# Shaping a nanobody against a helix-turn-helix protein

The starting design was a 125-residue nanobody (VHH) that sat against a mostly helical surface of a helix-turn-helix domain-containing protein. Binding was never measured, and every structure and outcome described here is a computed prediction.

Target sequence: MSQQRFLTLADVAEILSISVPQARAMVRSGELPAIQVGGRGQWRVEKAKLEEYIQRGYERTQHAVREGTLQ

Starting nanobody: EVQLVESGGGVVQPGGSLRLSCAASGFTSDLSIMYWYRQAAGIERELIASITSSGITQYVDSVKGRFTISRDNSENTMYLQMNSLRAEDTGLYYCAKLDLYRRSSGPRLSNRQYWGQGTLVTVSS

Predicted complex (target, then binder):
């Protein structure tokens, strides 16, 4: 059985092809839901939350493109 | 490496139902999102529904309450149950899969989106 489905900021950055500072900004702002763990407050992102973030991004982008092309 | 094959399209009267299937083969990531798109004649392909690996679904407004996306991990298959079909639902329906990788010695993650060939749905009397 695999371990819990949490990702580090480095994992998120790699998956999204962004920098670690950008990933940190996303979780600090709440744009990407995350928790802090351990005594040093390390960020962890649930795999499901990252998938939902990407899923919502596809929908928003399609909506924006369709609205723009109709103008 | 991933191959997607849709099936279940056909001709149905307004108000009818169809169930589409999308069988995936080849290597798959445990982090993935699967999608149904449709394309009517003369129109750009439209995302209509999606489902995450954990089962979280999203739908565009035009199909909410009428279409249900689901996923059977044991069969590596995604489904689209289409109820209360309307003439406007006519089109070519495609499944798509976005595989997400993290790290490891394997290939670096690229936004690899795979497409099926499509299955035709015609809603007419």
């Amino acid at each position: 059985m695999s371990q819990q489905r949490f990702l580090t900021l480095a994992d998120v950055a790699e998956i999204l092809s962004i920098s670690v500072p950008q990933a940190r900004a996303m979780v600090r702002s709440g744009e990407l839901p995350a928790i802090q763990v351990g005594g040093r407050g390390q960020w962890r992102v649930e795999k499901a939350k990252l998938e939902e973030y990407i899923q919502r991004g596809y929908e928003r982008t399609q909506h924006a493109v369709r609205e723009g092309t109709l103008q | 490496e991933v191959q997607l094959v849709e099936s279940g399209g056909g001709v149905v009267q307004p108000g009818g139902s169809l169930r589409l299937s999308c069988a995936a083969s080849g290597f798959t990531s445990d982090l993935s999102i699967m999608y149904w798109y449709r394309q009517a004649a003369g129109i750009e392909r439209e995302l209509i529904a999606s489902i995450t690996s954990s089962g979280i679904t999203q739908y565009v407004d035009s199909v909410k309450g009428r279409f249900t996306i689901s996923r059977d991990n044991s069969e590596n298959t995604m489904y689209l149950q289409m109820n209360s079909l309307r003439a406007e639902d006519t089109g070519l329906y495609y499944c798509a899969k976005l595989d997400l990788y993290r790290r490891s010695s394997g290939p670096r993650l690229s936004n690899r989106q795979y497409w099926g060939q499509g299955t035709l749905v015609t809603v007419s009397s």

Residues are numbered sequentially along each chain, not by an antibody scheme. In CDR1, Asp30 formed a salt bridge with target Lys47, while Leu31, Ile33 and Tyr35 lay along the target's helical stretch from Lys47 to Tyr58. CDR2 met target Glu51, Glu52 and Gln55, and CDR3 reached from target Ile54 and Tyr58 across to Leu7, Asp11, Glu14 and Ile15. In the framework, Glu46 paired with target Arg66, and Leu47 rested on target Tyr58.

Each variant was made from the best design so far, called the template, and was compared with it.

## CDR2 and CDR3 at the flanks of the site

T52S was predicted to be harmless, but no improvement. Binder Thr52 had rested against target Glu51, and serine kept that contact while adding a hydrogen bond. Binder Ser54 also gained a bond to Glu51, but Ser50 and Ser53 in the same loop lost backbone hydrogen bonds, so the gains and losses may have cancelled.

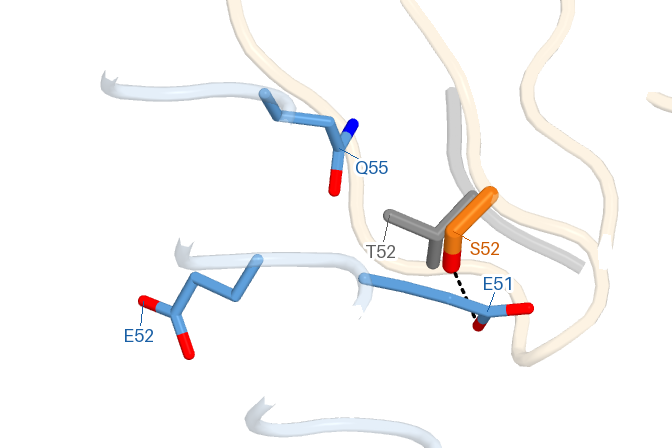
T52S is shown with target Glu51, Glu52 and Gln55, with the old side chain in gray, the new one in orange and target residues in blue. The close-ups each come from a single predicted structure, whose polar contacts are dashed; a bond that most other predictions lack is treated as absent in the text.

I56R and L109Y together ranked about level with the template. Binder Arg56 touched target Glu52 and Gln55 much as isoleucine had. Tyr109 reached target Asp11 and Ile15, where leucine had made no lasting contact, but binder Leu100 and Arg102 lost their packing against target Ile54 and Asp11, respectively. CDR3 seemed to have traded contacts.

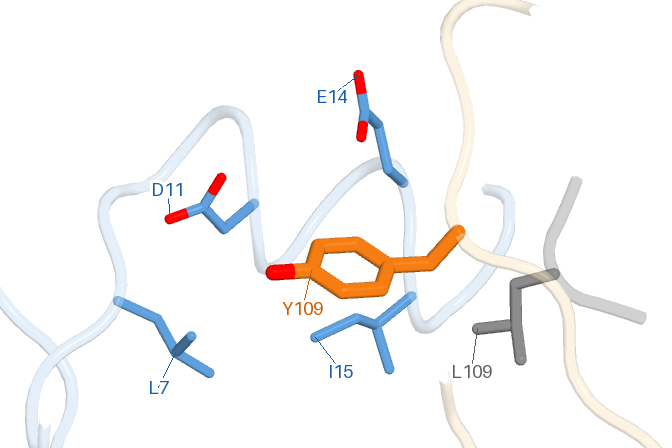
L109Y is shown with target Leu7, Asp11, Glu14 and Ile15.

Y101V left the expected affinity essentially unchanged. Tyrosine and valine both only grazed target Ile15, which suggests that the aromatic ring contributed little to the interface.

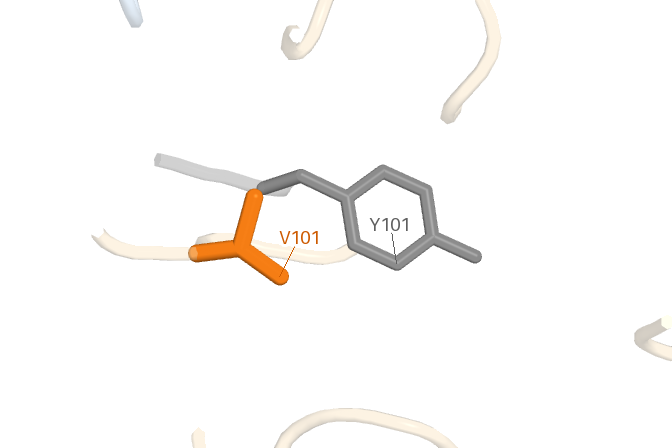
Y101V is shown with no target residue near enough to draw.

## The surface from target Glu51 to Tyr58

T52H combined with Q58R ranked far worse. Binder Thr52 and Gln58 had lain against target Glu51 and Gln55, respectively, but the model could not place the variant reliably. A histidine ring may have crowded the loop, although the pair did not reveal which mutation was responsible.

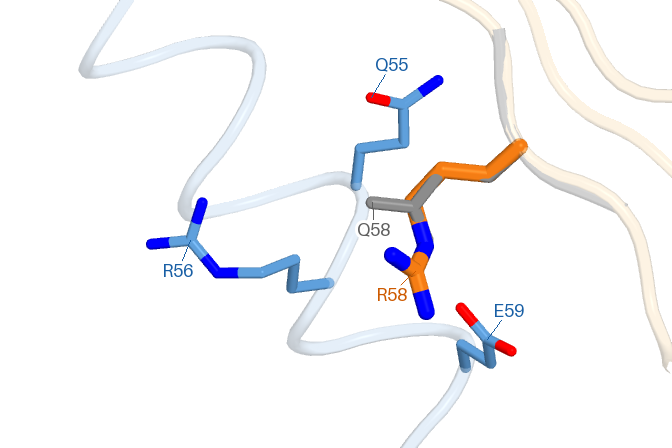
Q58R is shown with target Gln55, Arg56 and Glu59, with the variant superimposed on the template's pose.

Y35R was expected to reduce affinity. Binder Tyr35 had packed against target Tyr58, and with arginine the position of the nanobody became uncertain. A charged group is costly to shield from water, so it was plausibly a poor replacement beside that aromatic ring.

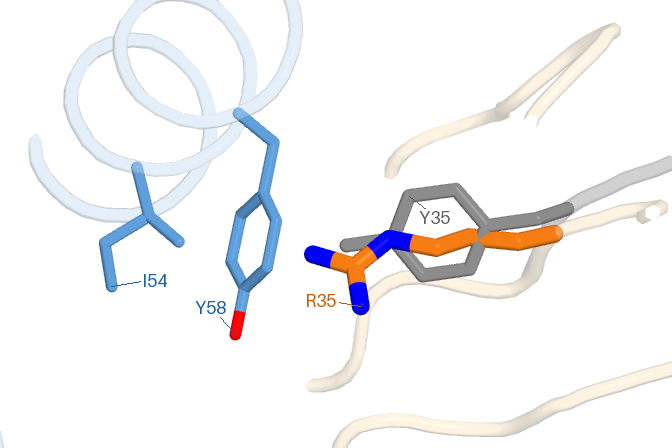
Y35R is shown with target Ile54 and Tyr58.

I33R made binding far less likely, by the model. Binder Ile33 had fitted against target Glu51 and Ile54, and no dependable arrangement emerged for the variant. The nearby glutamate offered an opposite charge, but there was probably too little room for so long a side chain.

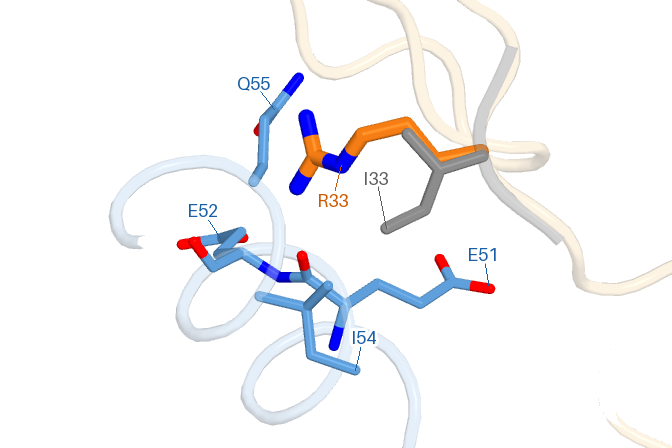
I33R is shown with target Glu51, Glu52, Ile54 and Gln55, with the variant overlaid on the template's pose.

## Around the target's N-terminal segment

S54R was predicted to be neutral. Binder Ser54 had only brushed target Ala48 and Glu51, whereas arginine came near target Arg5. Like charges repel, but a flexible side chain at the rim may be screened by water.

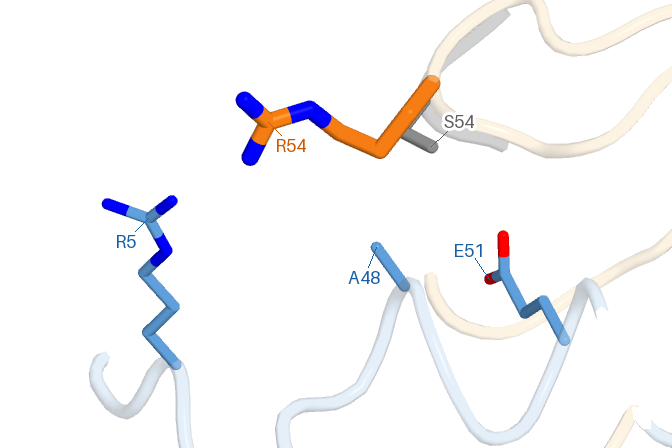
S54R is shown with target Arg5, Ala48 and Glu51.

R102K made no appreciable difference to the ranking. Binder Arg102 had touched target Leu7, Asp11 and Ile15 and formed a salt bridge with Asp11. Lysine held no consistent contact, and binder Leu100 slipped off target Ile15. These interactions apparently mattered less than the structure suggested.

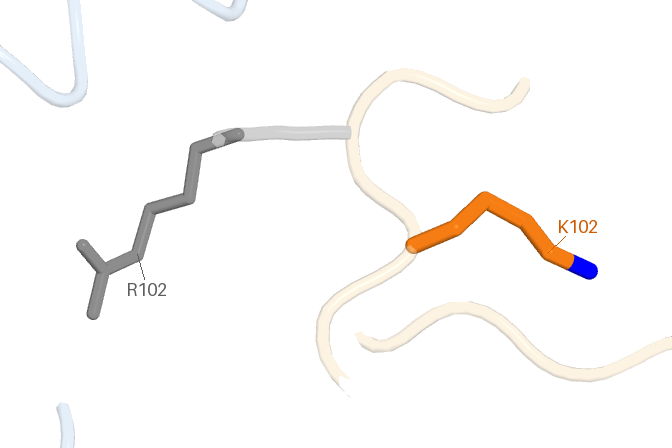
R102K is shown with the template overlaid on the new pose and no target residue within drawing range.

S50Y together with R102K was predicted to be harmful. Binder Ser50 had hydrogen-bonded to target Gln55, and the variant had no trustworthy placement. Because R102K alone had been tolerated, suspicion fell on the bulky tyrosine, though S50Y was never tried by itself. The starting design remained the template.

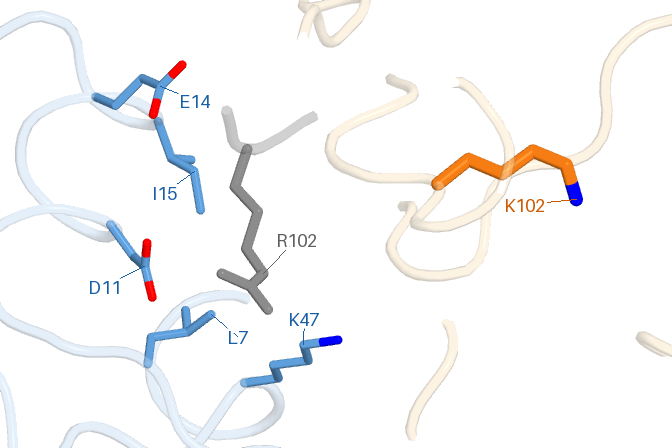
R102K is shown with target Leu7, Asp11, Glu14, Ile15 and Lys47, with the double variant superimposed on the template's pose.

## CDR2 around target Gln55

I56T was expected to enhance affinity and became the new template. Like isoleucine, binder Thr56 lay against target Glu52 and made a backbone hydrogen bond with target Gln55, but it also hydrogen-bonded to Glu52. Binder Ile33 gained contact with Gln55 as well. Threonine keeps a branched shape while offering a hydroxyl, which probably suited the carboxylate better than a purely nonpolar chain or the long, mobile arginine tried earlier.

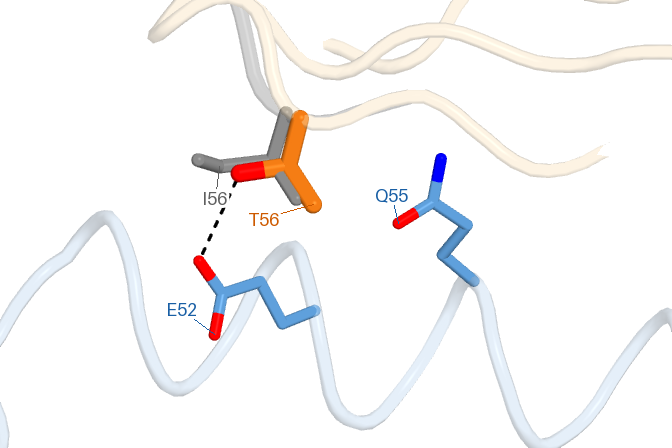
I56T is shown with target Glu52 and Gln55.

Q58R, made this time as a single mutation, ranked better and was carried forward with I56T. Binder Arg58 retained glutamine's contact with target Gln55, extended along target Arg56 and formed a salt bridge with target Glu59. The bridge between binder Glu46 and target Arg66 also reappeared. Charge pairing is a likely reason for the gain. The result hinted that T52H had caused the earlier pair's poor showing, although the templates differed.

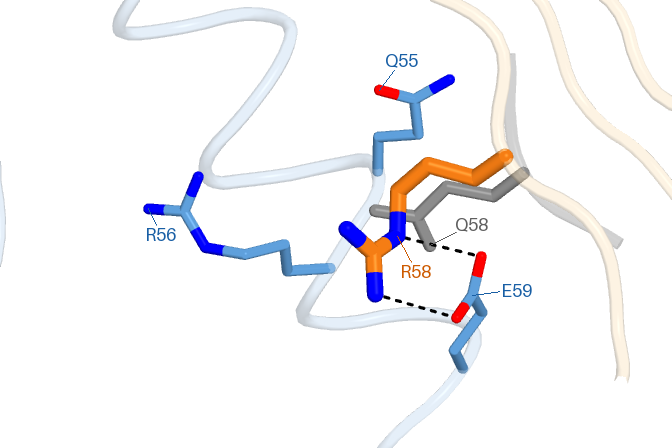
Q58R is shown with target Gln55, Arg56 and Glu59.

I51N lowered the modelled likelihood of binding. At binder position 51, neither residue did more than skim target Gln55, so direct contacts did not explain the loss. A backbone hydrogen bond with target Glu51 shifted from binder Ser53 to Ser54, suggesting that isoleucine helped to set the shape of the loop.

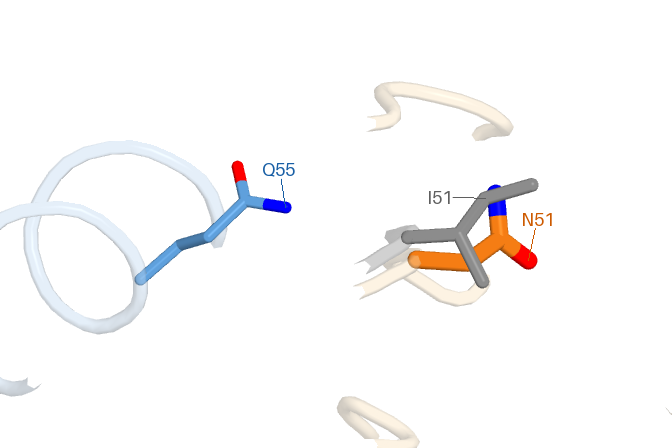
I51N is shown with target Gln55.

## The loops facing target Ile15, Ile54 and their neighbors

N111L was predicted to be harmless, but was not retained. Binder Asn111 had hydrogen-bonded to the backbone of target Ile15, and leucine packed against that residue instead. Binder Arg108 and Leu109 gained backbone hydrogen bonds with target Glu14, while binder Arg103 lost a salt bridge to it. The exchange appeared to be roughly even.

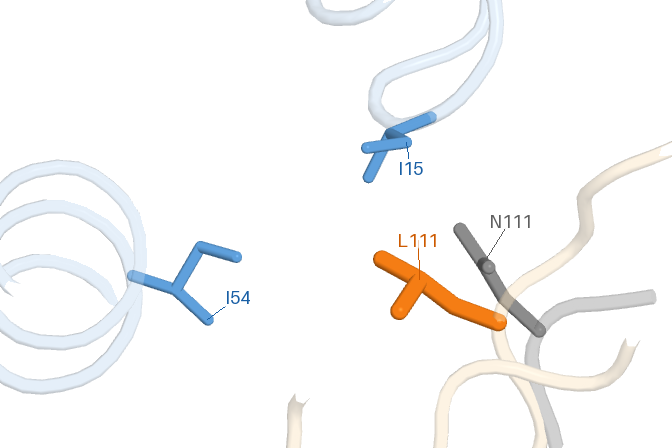
N111L is shown with target Ile15 and Ile54.

L31N with I33H was expected to reduce affinity sharply. Binder Leu31 had rested on target Lys47 and Glu51, and Ile33 on target Glu51 and Ile54. The model found no convincing fit for their replacements. Lost nonpolar contact at 31, an awkward ring at 33 or both could have been responsible.

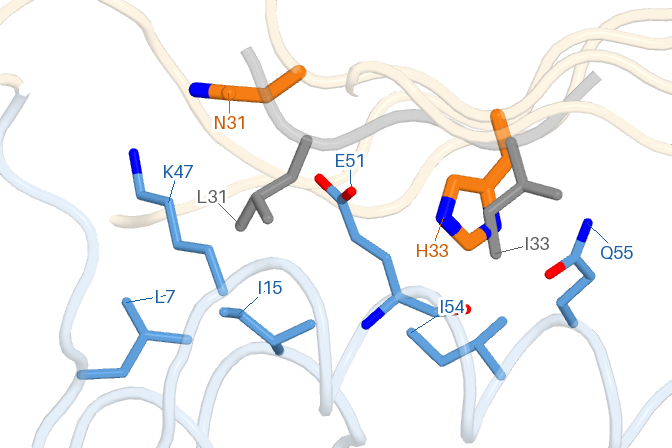
L31N and I33H are shown with target Leu7, Ile15, Lys47, Glu51, Ile54 and Gln55.

I51F ranked worse. Like isoleucine, phenylalanine scarcely reached target Gln55, but binder Ser50 and Ser53 lost backbone hydrogen bonds as Ser54 gained one. Both a polar and a larger nonpolar replacement had now fared poorly, so the shape of Ile51 probably mattered in supporting CDR2.

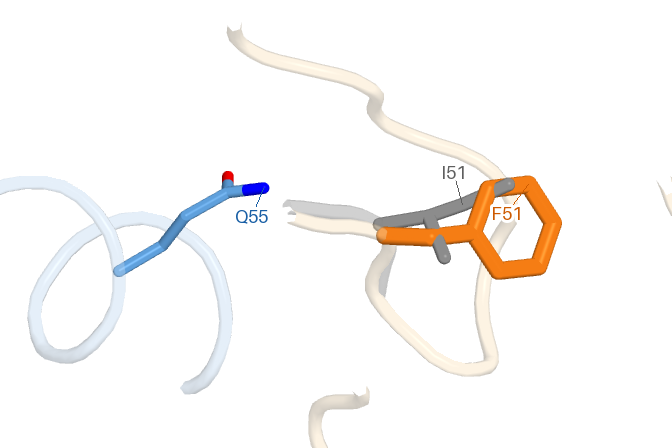
I51F is shown with target Gln55.

I33N left the predicted affinity about the same. Binder Asn33 gave up isoleucine's contact with target Ile54, but stayed against target Glu51 and hydrogen-bonded to its backbone. Set beside I33R, this suggested that the position tolerated polarity more readily than length or charge.

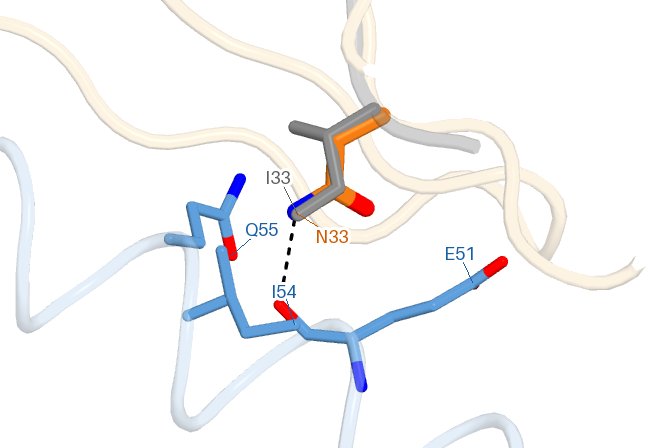
I33N is shown with target Glu51, Ile54 and Gln55.

L31M with Y35I was predicted to be helpful, and both mutations were kept. Binder Met31 preserved leucine's contacts with target Lys47 and Glu51 and also reached target Leu7, Ile15 and Leu50. Binder Ile35 packed against target Tyr58, as tyrosine had. Meanwhile, binder Ser54 gained hydrogen bonds with target Glu51, and binder Ser32 and Ser53 lost backbone bonds to it. The flexible methionine may have filled a nonpolar patch more completely, but neither mutation was tried alone, so the credit belongs to the pair.

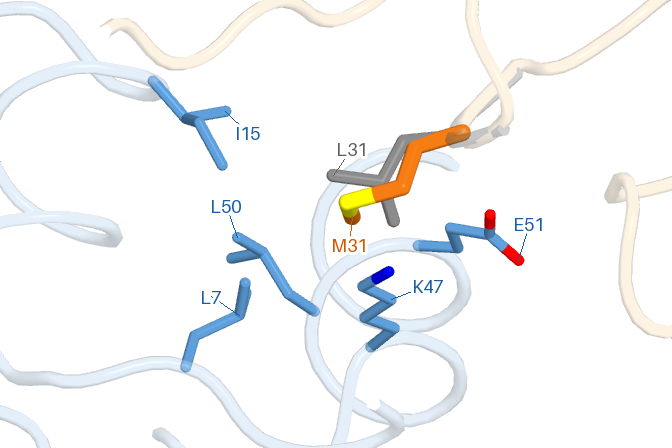
L31M is shown with target Leu7, Ile15, Lys47, Leu50 and Glu51.

## The interface as a whole

The best design carried L31M, Y35I, I56T and Q58R. It ranked far better than the starting nanobody, and its interface was predicted with confidence.

Final nanobody: EVQLVESGGGVVQPGGSLRLSCAASGFTSDMSIMIWYRQAAGIERELIASITSSGTTRYVDSVKGRFTISRDNSENTMYLQMNSLRAEDTGLYYCAKLDLYRRSSGPRLSNRQYWGQGTLVTVSS

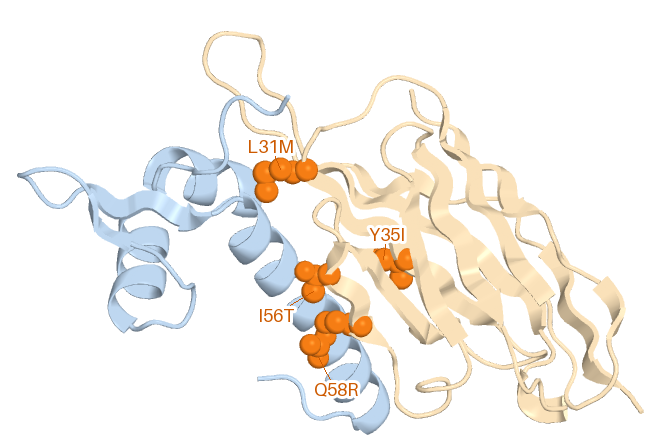
The final complex is shown with the target in pale blue, the binder in pale orange and the side chains that differ from the start as orange spheres.

The predictions favored a binder that covered the target's nonpolar surface and supplied polar partners beside it. In the best design, a flexible hydrophobic residue at binder position 31 reached target Leu7, Ile15 and Leu50, and a compact residue at 33 sat by target Ile54. An uncharged packing residue at 35, not necessarily aromatic, joined binder Leu47 and Leu98 around target Tyr58.

In CDR2, they favored small hydroxyl-bearing residues at 50, 52 and 56 facing target Glu51, Glu52 and Gln55, with isoleucine retained at 51. Binder Arg58, Asp30 and Glu46 supplied opposite charges for target Glu59, Lys47 and Arg66, respectively. The CDR3 mutations at 101, 102, 109 and 111 offered no predicted gain.

The changes to avoid, by the model, were arginine at binder position 33 or 35, asparagine or phenylalanine at 51, and probably bulky rings at 33, 50 or 52, although those were tried only alongside other mutations.